Biochemist: The target is a Bacterial toxin 30 domain-containing protein from Bacilli: MSRIPKEANKRVLTPQPGKVTEGFEYTWKTSEGAKMTVRVHGPDASAPAGSNAANDWVVRVQQGKKYLDPISGEFQPPGISRPNSEFYNEELINNTNIPIQAPKK

The starting nanobody is: QVQLQESGGGLVQAGGSLRLSCAASGSLDGYVKFGWYRQAPGKLRELVAAIMINGRTYYADSVKGRFTISRDNAKNTVYLQMNSLKAEDTAVYYCNAWLYPDPLVYDYWGQGTQVTVSS

Co-folded model of the target and the binder:
Amino acid sequence: MSRIPKEANKRVLTPQPGKVTEGFEYTWKTSEGAKMTVRVHGPDASAPAGSNAANDWVVRVQQGKKYLDPISGEFQPPGISRPNSEFYNEELINNTNIPIQAPKK
Amino acid sequence: QVQLQESGGGLVQAGGSLRLSCAASGSLDGYVKFGWYRQAPGKLRELVAAIMINGRTYYADSVKGRFTISRDNAKNTVYLQMNSLKAEDTAVYYCNAWLYPDPLVYDYWGQGTQVTVSS
Repeated sequence: MSRIPKEANKRVLTPQPGKVTEGFEYTWKTSEGAKMTVRVHGPDASAPAGSNAANDWVVRVQQGKKYLDPISGEFQPPGISRPNSEFYNEELINNTNIPIQAPKK
Repeated sequence: QVQLQESGGGLVQAGGSLRLSCAASGSLDGYVKFGWYRQAPGKLRELVAAIMINGRTYYADSVKGRFTISRDNAKNTVYLQMNSLKAEDTAVYYCNAWLYPDPLVYDYWGQGTQVTVSS
């Protein structure tokens, strides 16, 4: 489990009409040098219909190139999102986009 | 700060039922997931069931069809209905809440409640 440190770098995502129009991202490095990214964004109009990312504000927790599955508690390889990869898994991809309440200002 | 308090554990015979409760107090701003985890002696803590803010539920294969997670939003309480209990369900059951608020806090854990299933 990871916590976002108070000194993490925060940036506002560039709005993309028809896709993600609101969001922000925290980045930092662990004491072992691994890059951590927590990316938060509003509903993505280009995401698959019925997916978490299409319907909800979501957060994605990333360690290096891997994404946290909150159900297993394990970081998943990036190949889960590529159709040609042996790791491809649509349900797992959906789970890594974790629904949240819309952030307050 | 969120405080989680489990209740409803105890001794039950195999084939019986128990209902665990987890009362959440404090600010739930930014809550994302409630989960029930369990840990048997000598084993790693494992997920039993989870319910996300959007209402999706997840279950470990070993409990599917027997356990049901639910939430009472008005009481900020999460339940685990455990039916058809087996000896292998014996464990300490922990309530978990995962929040994404400002300030940056990822999760909270209860103290645990013992469930013992006798044959």

How does it sit?

Structural biologist: Numbering sequentially along each chain, CDR1 meets target P70, I100, Q101 and K104. CDR2 lies against target N52, I71 and P99 to Q101. CDR3 reaches the target's N-terminus and strand residues F24, Y26, V40 and V61. All structures and outcomes here are model predictions, so experiments might show something different.

Biochemist: What about L28M, G30D, N54H and L104I? G30 and N54 hydrogen-bond to target Q101 and N52, while both leucines make only glancing contact.

Structural biologist: Predicted affinity is essentially unchanged. Both hydrogen bonds disappear, while I104 packs against target R3 and I4, perhaps compensating. The start remains the running best.

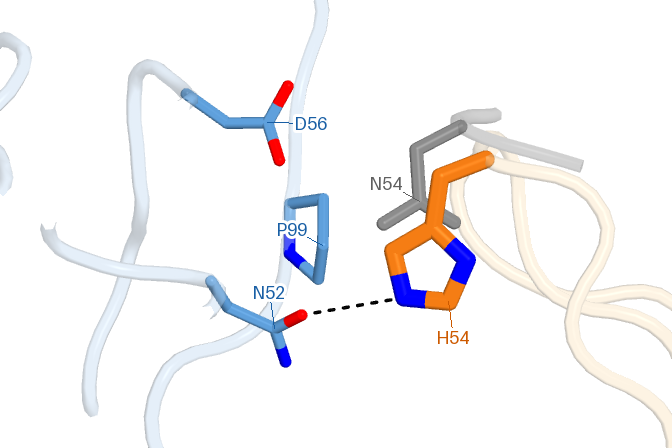
N54H is shown near target N52, D56 and P99, with the old side chain gray, the new one orange and target residues blue. Each close-up shows one of several predicted models, with close polar atoms joined by dashes; the text follows the consensus of the predictions, so the two can differ.

Biochemist: And V32Y, I53L and N54I? The original residues cover target P99 to Q101, with N54 also bonding to N52.

Structural biologist: Computed binding goes down sharply. No reliable pose emerges, so the cause is unclear, though isoleucine cannot make asparagine's side-chain hydrogen bond.

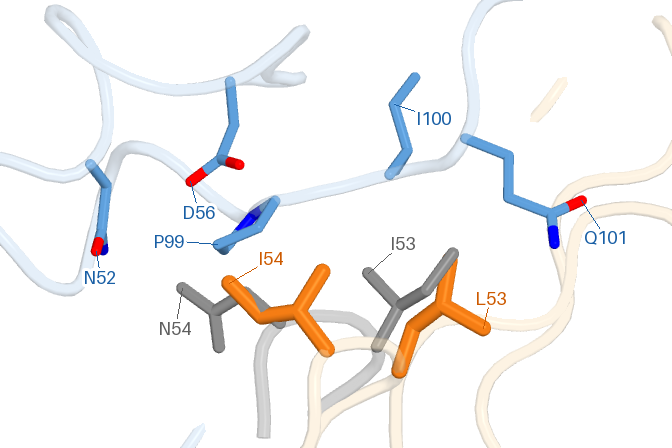
I53L and N54I are shown with target N52, D56 and P99 to Q101.

Biochemist: Take D29E, Y31K, Y58D and V105A. D29 pairs with target K104, Y58 rests on target I71, and the others only graze the surface.

Structural biologist: This is expected to be a much weaker binder. Its placement is uncertain, but a carboxylate beside hydrophobic target I71 could be costly.

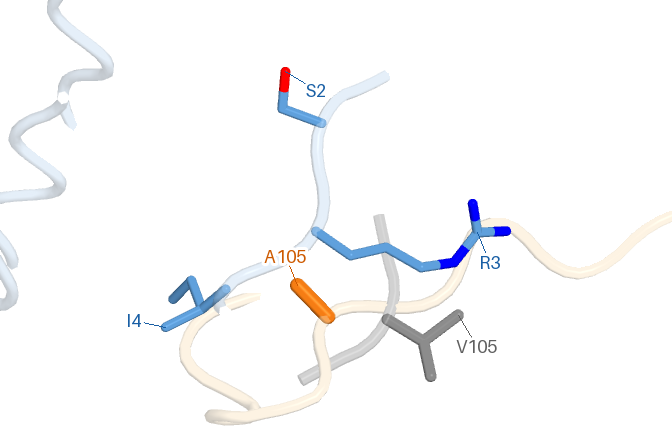
V105A is shown beside target S2, R3 and I4.

Biochemist: What does A50K do alone? The alanine just brushes target I71.

Structural biologist: The modelled interaction gets weaker, with no dependable pose. A long, charged side chain may fit poorly there.

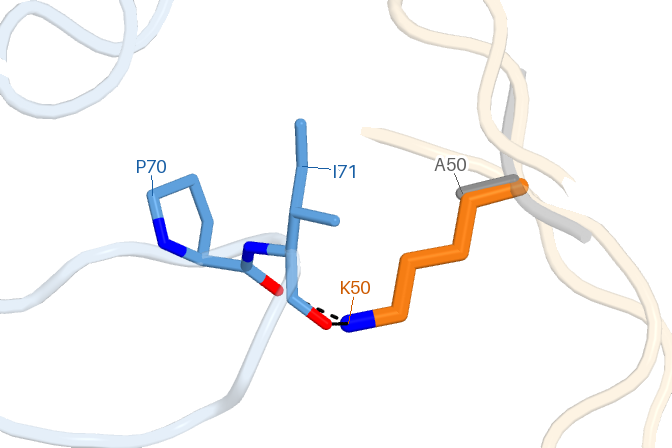
A50K is shown near target P70 and I71.

Biochemist: How about D29S, Y31H, N54Y and L104W? D29 holds the salt bridge and N54 bonds to target N52, while Y31 and L104 hardly touch.

Structural biologist: Predicted affinity decreases greatly. Without a trustworthy pose, I can't separate the lost charge from the added bulk.

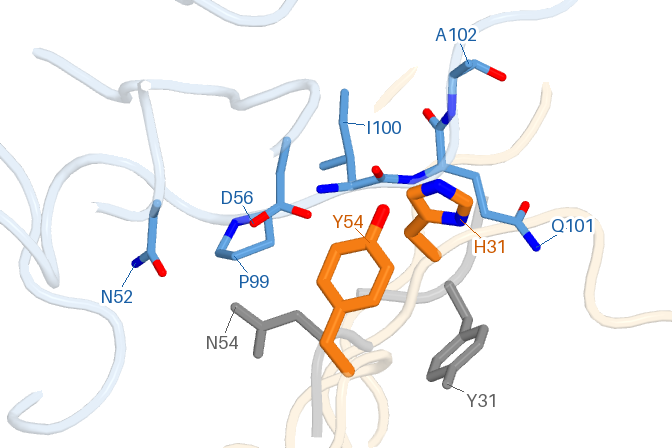
N54Y and Y31H are overlaid on the earlier design's pose, near target N52, D56 and P99 to A102.

Biochemist: And D107E, where the aspartate lies against target M1?

Structural biologist: Computed binding holds steady. Glutamate keeps the charge and that contact, so the extra length seems unimportant.

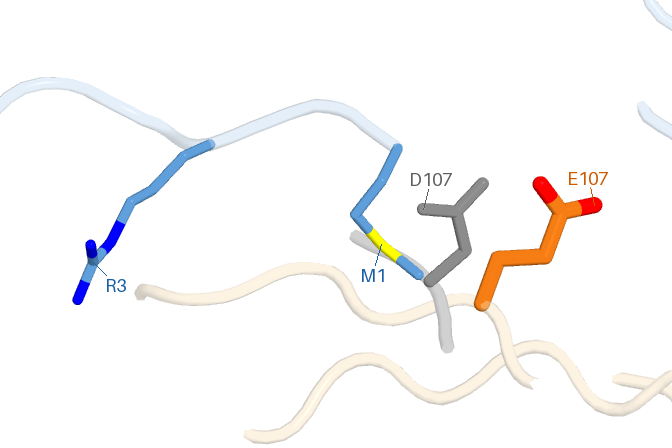
D107E is shown with target M1 and R3.

Biochemist: Consider V32I, I53N and Y58G. V32 and I53 share target I100, and Y58 covers target I71.

Structural biologist: The modelled interaction is about as strong as before. The pose shifts, I32 adds target I98, and N53 bonds to the target's P99 backbone, possibly offsetting reduced packing on I71. We stay with the start.

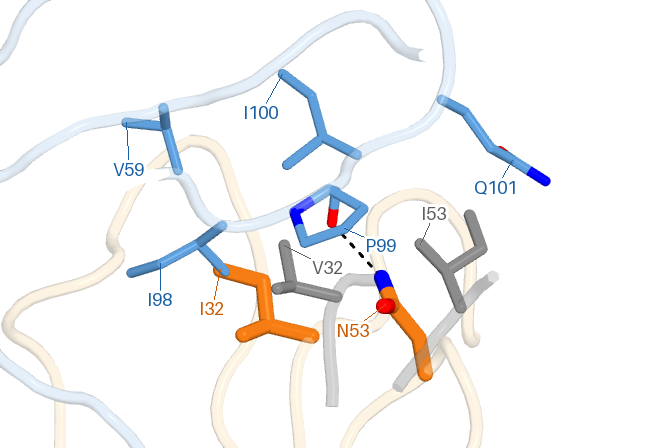
I53N and V32I are shown with target V59 and I98 to Q101.

Biochemist: What happens with Y100F? That CDR3 tyrosine touches target F24, Y26, V40 and I100.

Structural biologist: Predicted affinity increases, making this the running best. The ring now sits among target I4, V38, V40, V59 and I100. Removing the hydroxyl probably lets it settle into these greasy surroundings without burying a polar group.

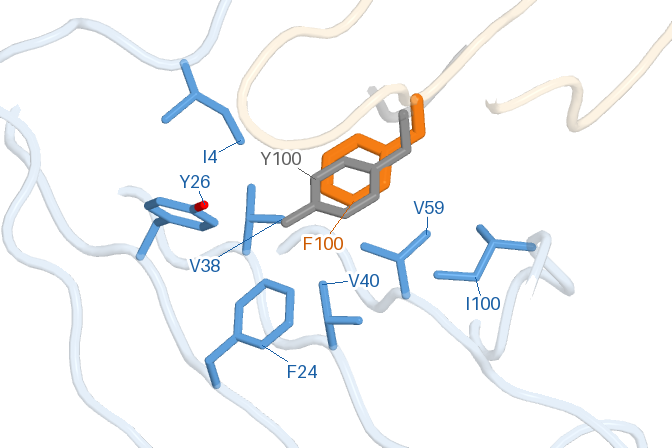
Y100F is shown among target I4, F24, Y26, V38, V40, V59 and I100.

Biochemist: On that background, what about V105I? The valine contacts target M1 and I4.

Structural biologist: Computed binding hardly moves, so it isn't kept. Isoleucine retains target I4 and forms a backbone hydrogen bond with S2, but loses M1, apparently an even trade.

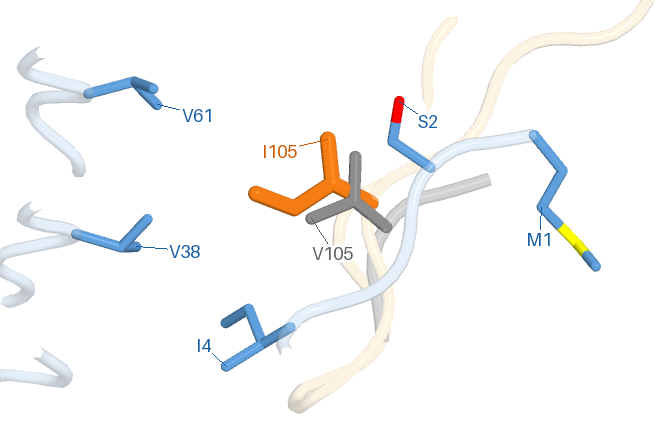
V105I is shown with target M1, S2, I4, V38 and V61.

Biochemist: And L28I, where the leucine skims target Q101?

Structural biologist: It is expected to bind about equally well. Isoleucine makes no lasting contact, suggesting a peripheral position.

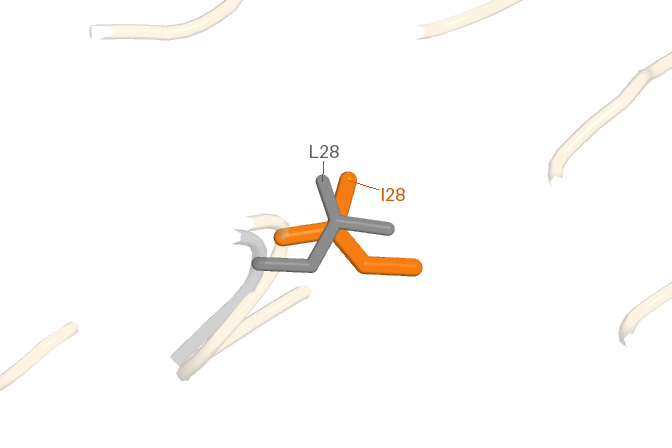
L28I is shown with no target residue close enough to draw.

Biochemist: Suppose we combine F34L, P101R, L104Q and V105I. F34 and P101 have no stable contacts, L104 touches target R3, and V105 target M1 and I4.

Structural biologist: The modelled interaction gets stronger, and all four carry forward. Q104 hydrogen-bonds to the target's I4 backbone, I105 keeps valine's partners, and L34 and R101 stay off the target. The new bond may help, but only V105I has been seen alone, and it was neutral.

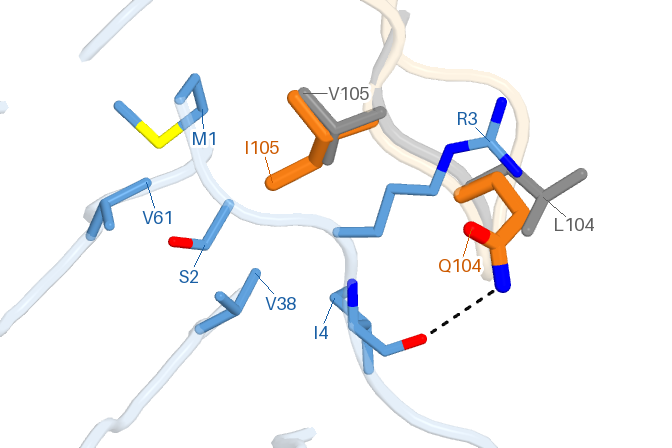
V105I and L104Q are shown along target M1 to I4.

Biochemist: What of Y58F, P103L and D107E? Y58 packs against target I71 and N95, also hydrogen-bonding to N95. P103 touches target Y26, and D107 grazes target M1.

Structural biologist: Computed binding goes up, giving a new running best. F58 keeps the packing without the bond, L103 spans target F24 and Y26, and E107 has no steady partner. Broader hydrophobic coverage may explain the gain, which comes despite losing D29's salt bridge.

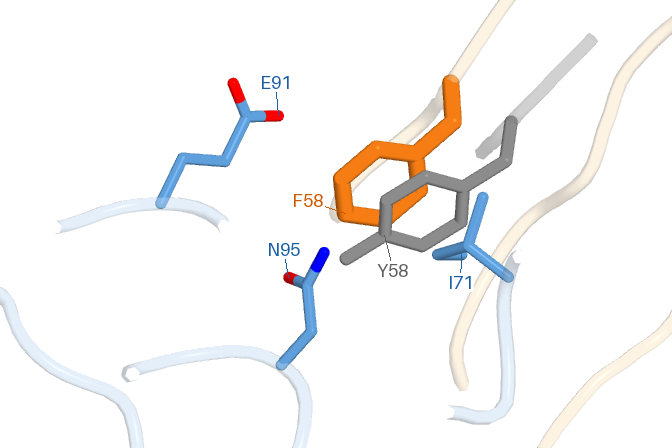
Y58F is shown beside target I71, E91 and N95.

Biochemist: Now V32I, K33S, F58T and Y106R? V32 touches target I98 and I100, K33 bonds to the target's P70 backbone, F58 covers target I71 and N95, and Y106 brushes target R3.

Structural biologist: Predicted affinity decreases steeply. S33 loses contact, I32 keeps only target I98, and T58 only I71. R106 also brings a positive charge near target R3, so repulsion may compound the losses.

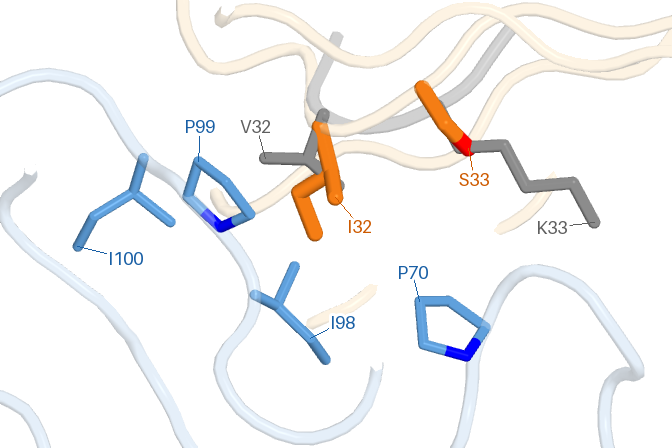
V32I and K33S are shown with target P70 and I98 to I100.

Biochemist: And A50V, F58W, W98I and L103W? A50 and F58 adjoin target I71, W98 lies on target L68, P70 and G73, and L103 on target F24 and Y26.

Structural biologist: We expect a far weaker binder. V50 packs against target I71 and W103 adds V40, but W58 loses target N95 and the binder's I98 makes no steady contact. Losing the broad tryptophan ring at 98 is a plausible cause.

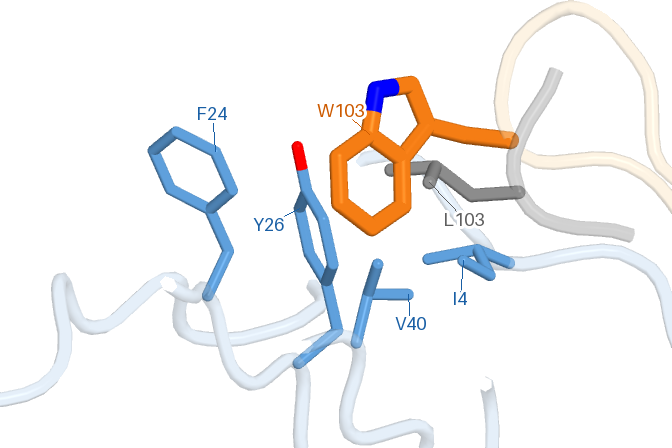
L103W is shown with target I4, F24, Y26 and V40.

Biochemist: How do N54H, F58Y, Q104M and Y106W fare? N54 bonds to target N52 and D56, F58 covers target I71 and N95, and the other two border target R3.

Structural biologist: The modelled interaction gets weaker. H54 loses both bonds, which may outweigh Y58's restored bond to target N95 and the extra packing by M104 and W106.

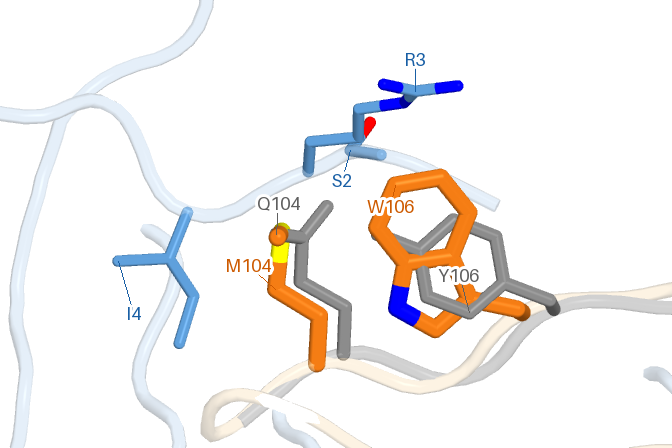
Q104M and Y106W are shown beside target S2, R3 and I4.

Biochemist: What about N54H with G30P and Y106F? Besides N54's two bonds, there are only faint contacts, G30 with target Q101 and Y106 with target R3.

Structural biologist: Computed binding goes down. H54 keeps target D56 but loses N52 and P99, while P30 and F106 lose touch. Asparagine may fit better, though histidine was tolerated in an earlier combination, and proline could constrain CDR1.

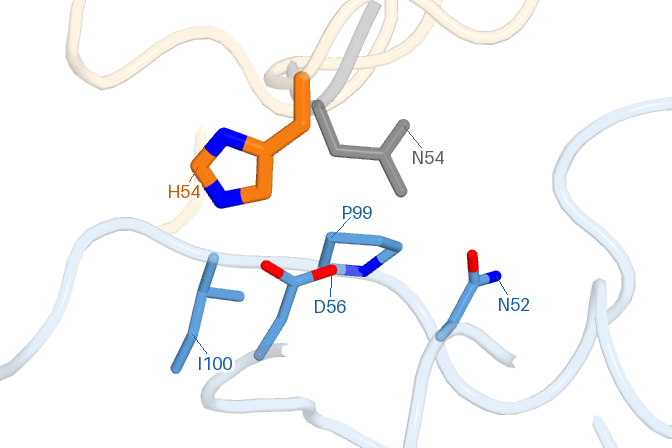
N54H is shown with target N52, D56, P99 and I100.

Biochemist: Take K33L, R56K and F58L. K33 and R56 hydrogen-bond to target P70 and N95 respectively, and F58 spans target I71 and N95.

Structural biologist: Predicted affinity decreases markedly. L33 packs against target P70 and I71, but both bonds vanish, and L58 keeps only I71. The added packing apparently cannot replace those contacts.

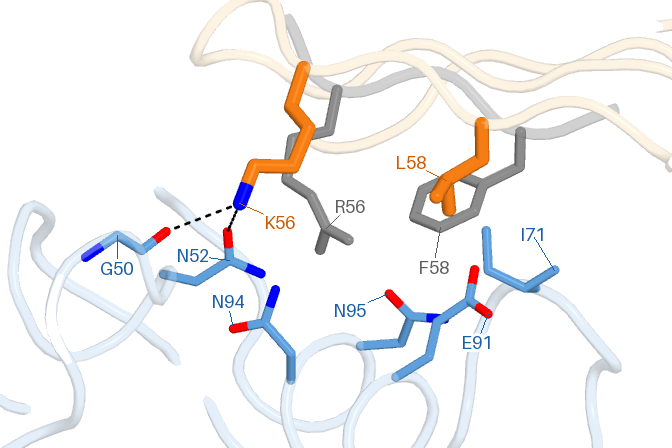
F58L and R56K are shown near target N52, I71, E91, N94 and N95.

Biochemist: And G30L, at the glycine skirting target Q101?

Structural biologist: Computed binding stays level, and the glycine remains. Leucine also only grazes that residue, so it probably finds little to bury.

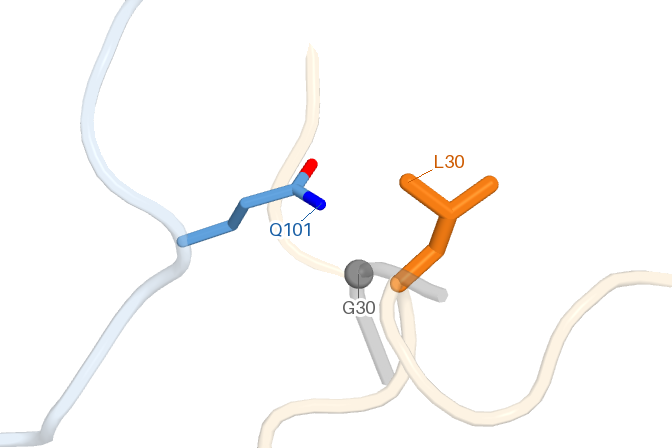
G30L is shown near target Q101.

Biochemist: What follows from K33Y, W98H and Q104A? K33 bonds to target P70, W98 covers target L68, P70 and G73, and Q104 touches target R3.

Structural biologist: The modelled interaction gets much weaker. Y33 preserves the bond, but H98 disengages and A104 scarcely reaches the target. Suspicion again falls on losing tryptophan, though no variant isolates it.

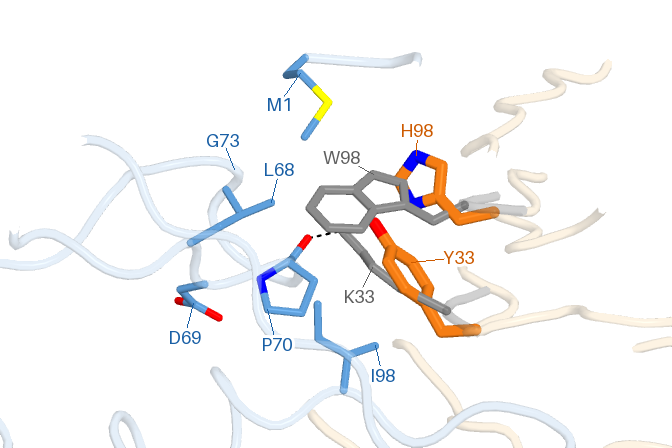
W98H and K33Y are shown with target M1, L68, D69, P70, G73 and I98.

Biochemist: Which design comes out best overall?

Structural biologist: The one carrying F34L, Y58F, Y100F, P101R, P103L, L104Q, V105I and D107E: QVQLQESGGGLVQAGGSLRLSCAASGSLDGYVKLGWYRQAPGKLRELVAAIMINGRTFYADSVKGRFTISRDNAKNTVYLQMNSLKAEDTAVYYCNAWLFRDLQIYEYWGQGTQVTVSS

It is expected to be a much stronger binder than the start, with moderate confidence in the interface.

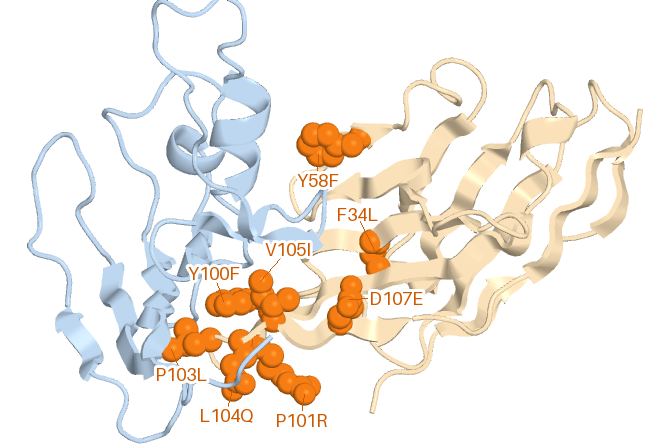
The whole final complex shows the target in pale blue, the binder in pale orange and the changed side chains as orange spheres.

Biochemist: So what does this target want?

Structural biologist: The predictions favor a hydrophobic center, most clearly phenylalanine at binder position 100, against target V59 and I100. Evidence from combined mutations supports W98 over target L68, P70 and G73, L103 on target F24 and Y26, and F58 on target I71 and N95. Around them, the favored design hydrogen-bonds through K33 to the target's P70 backbone, N54 to target N52 and D56, and R56 to target N95.

The predictions argue against lysine at binder position 50 and, more tentatively, against shrinking W98, putting an acid at 58, or placing positive charge near target R3.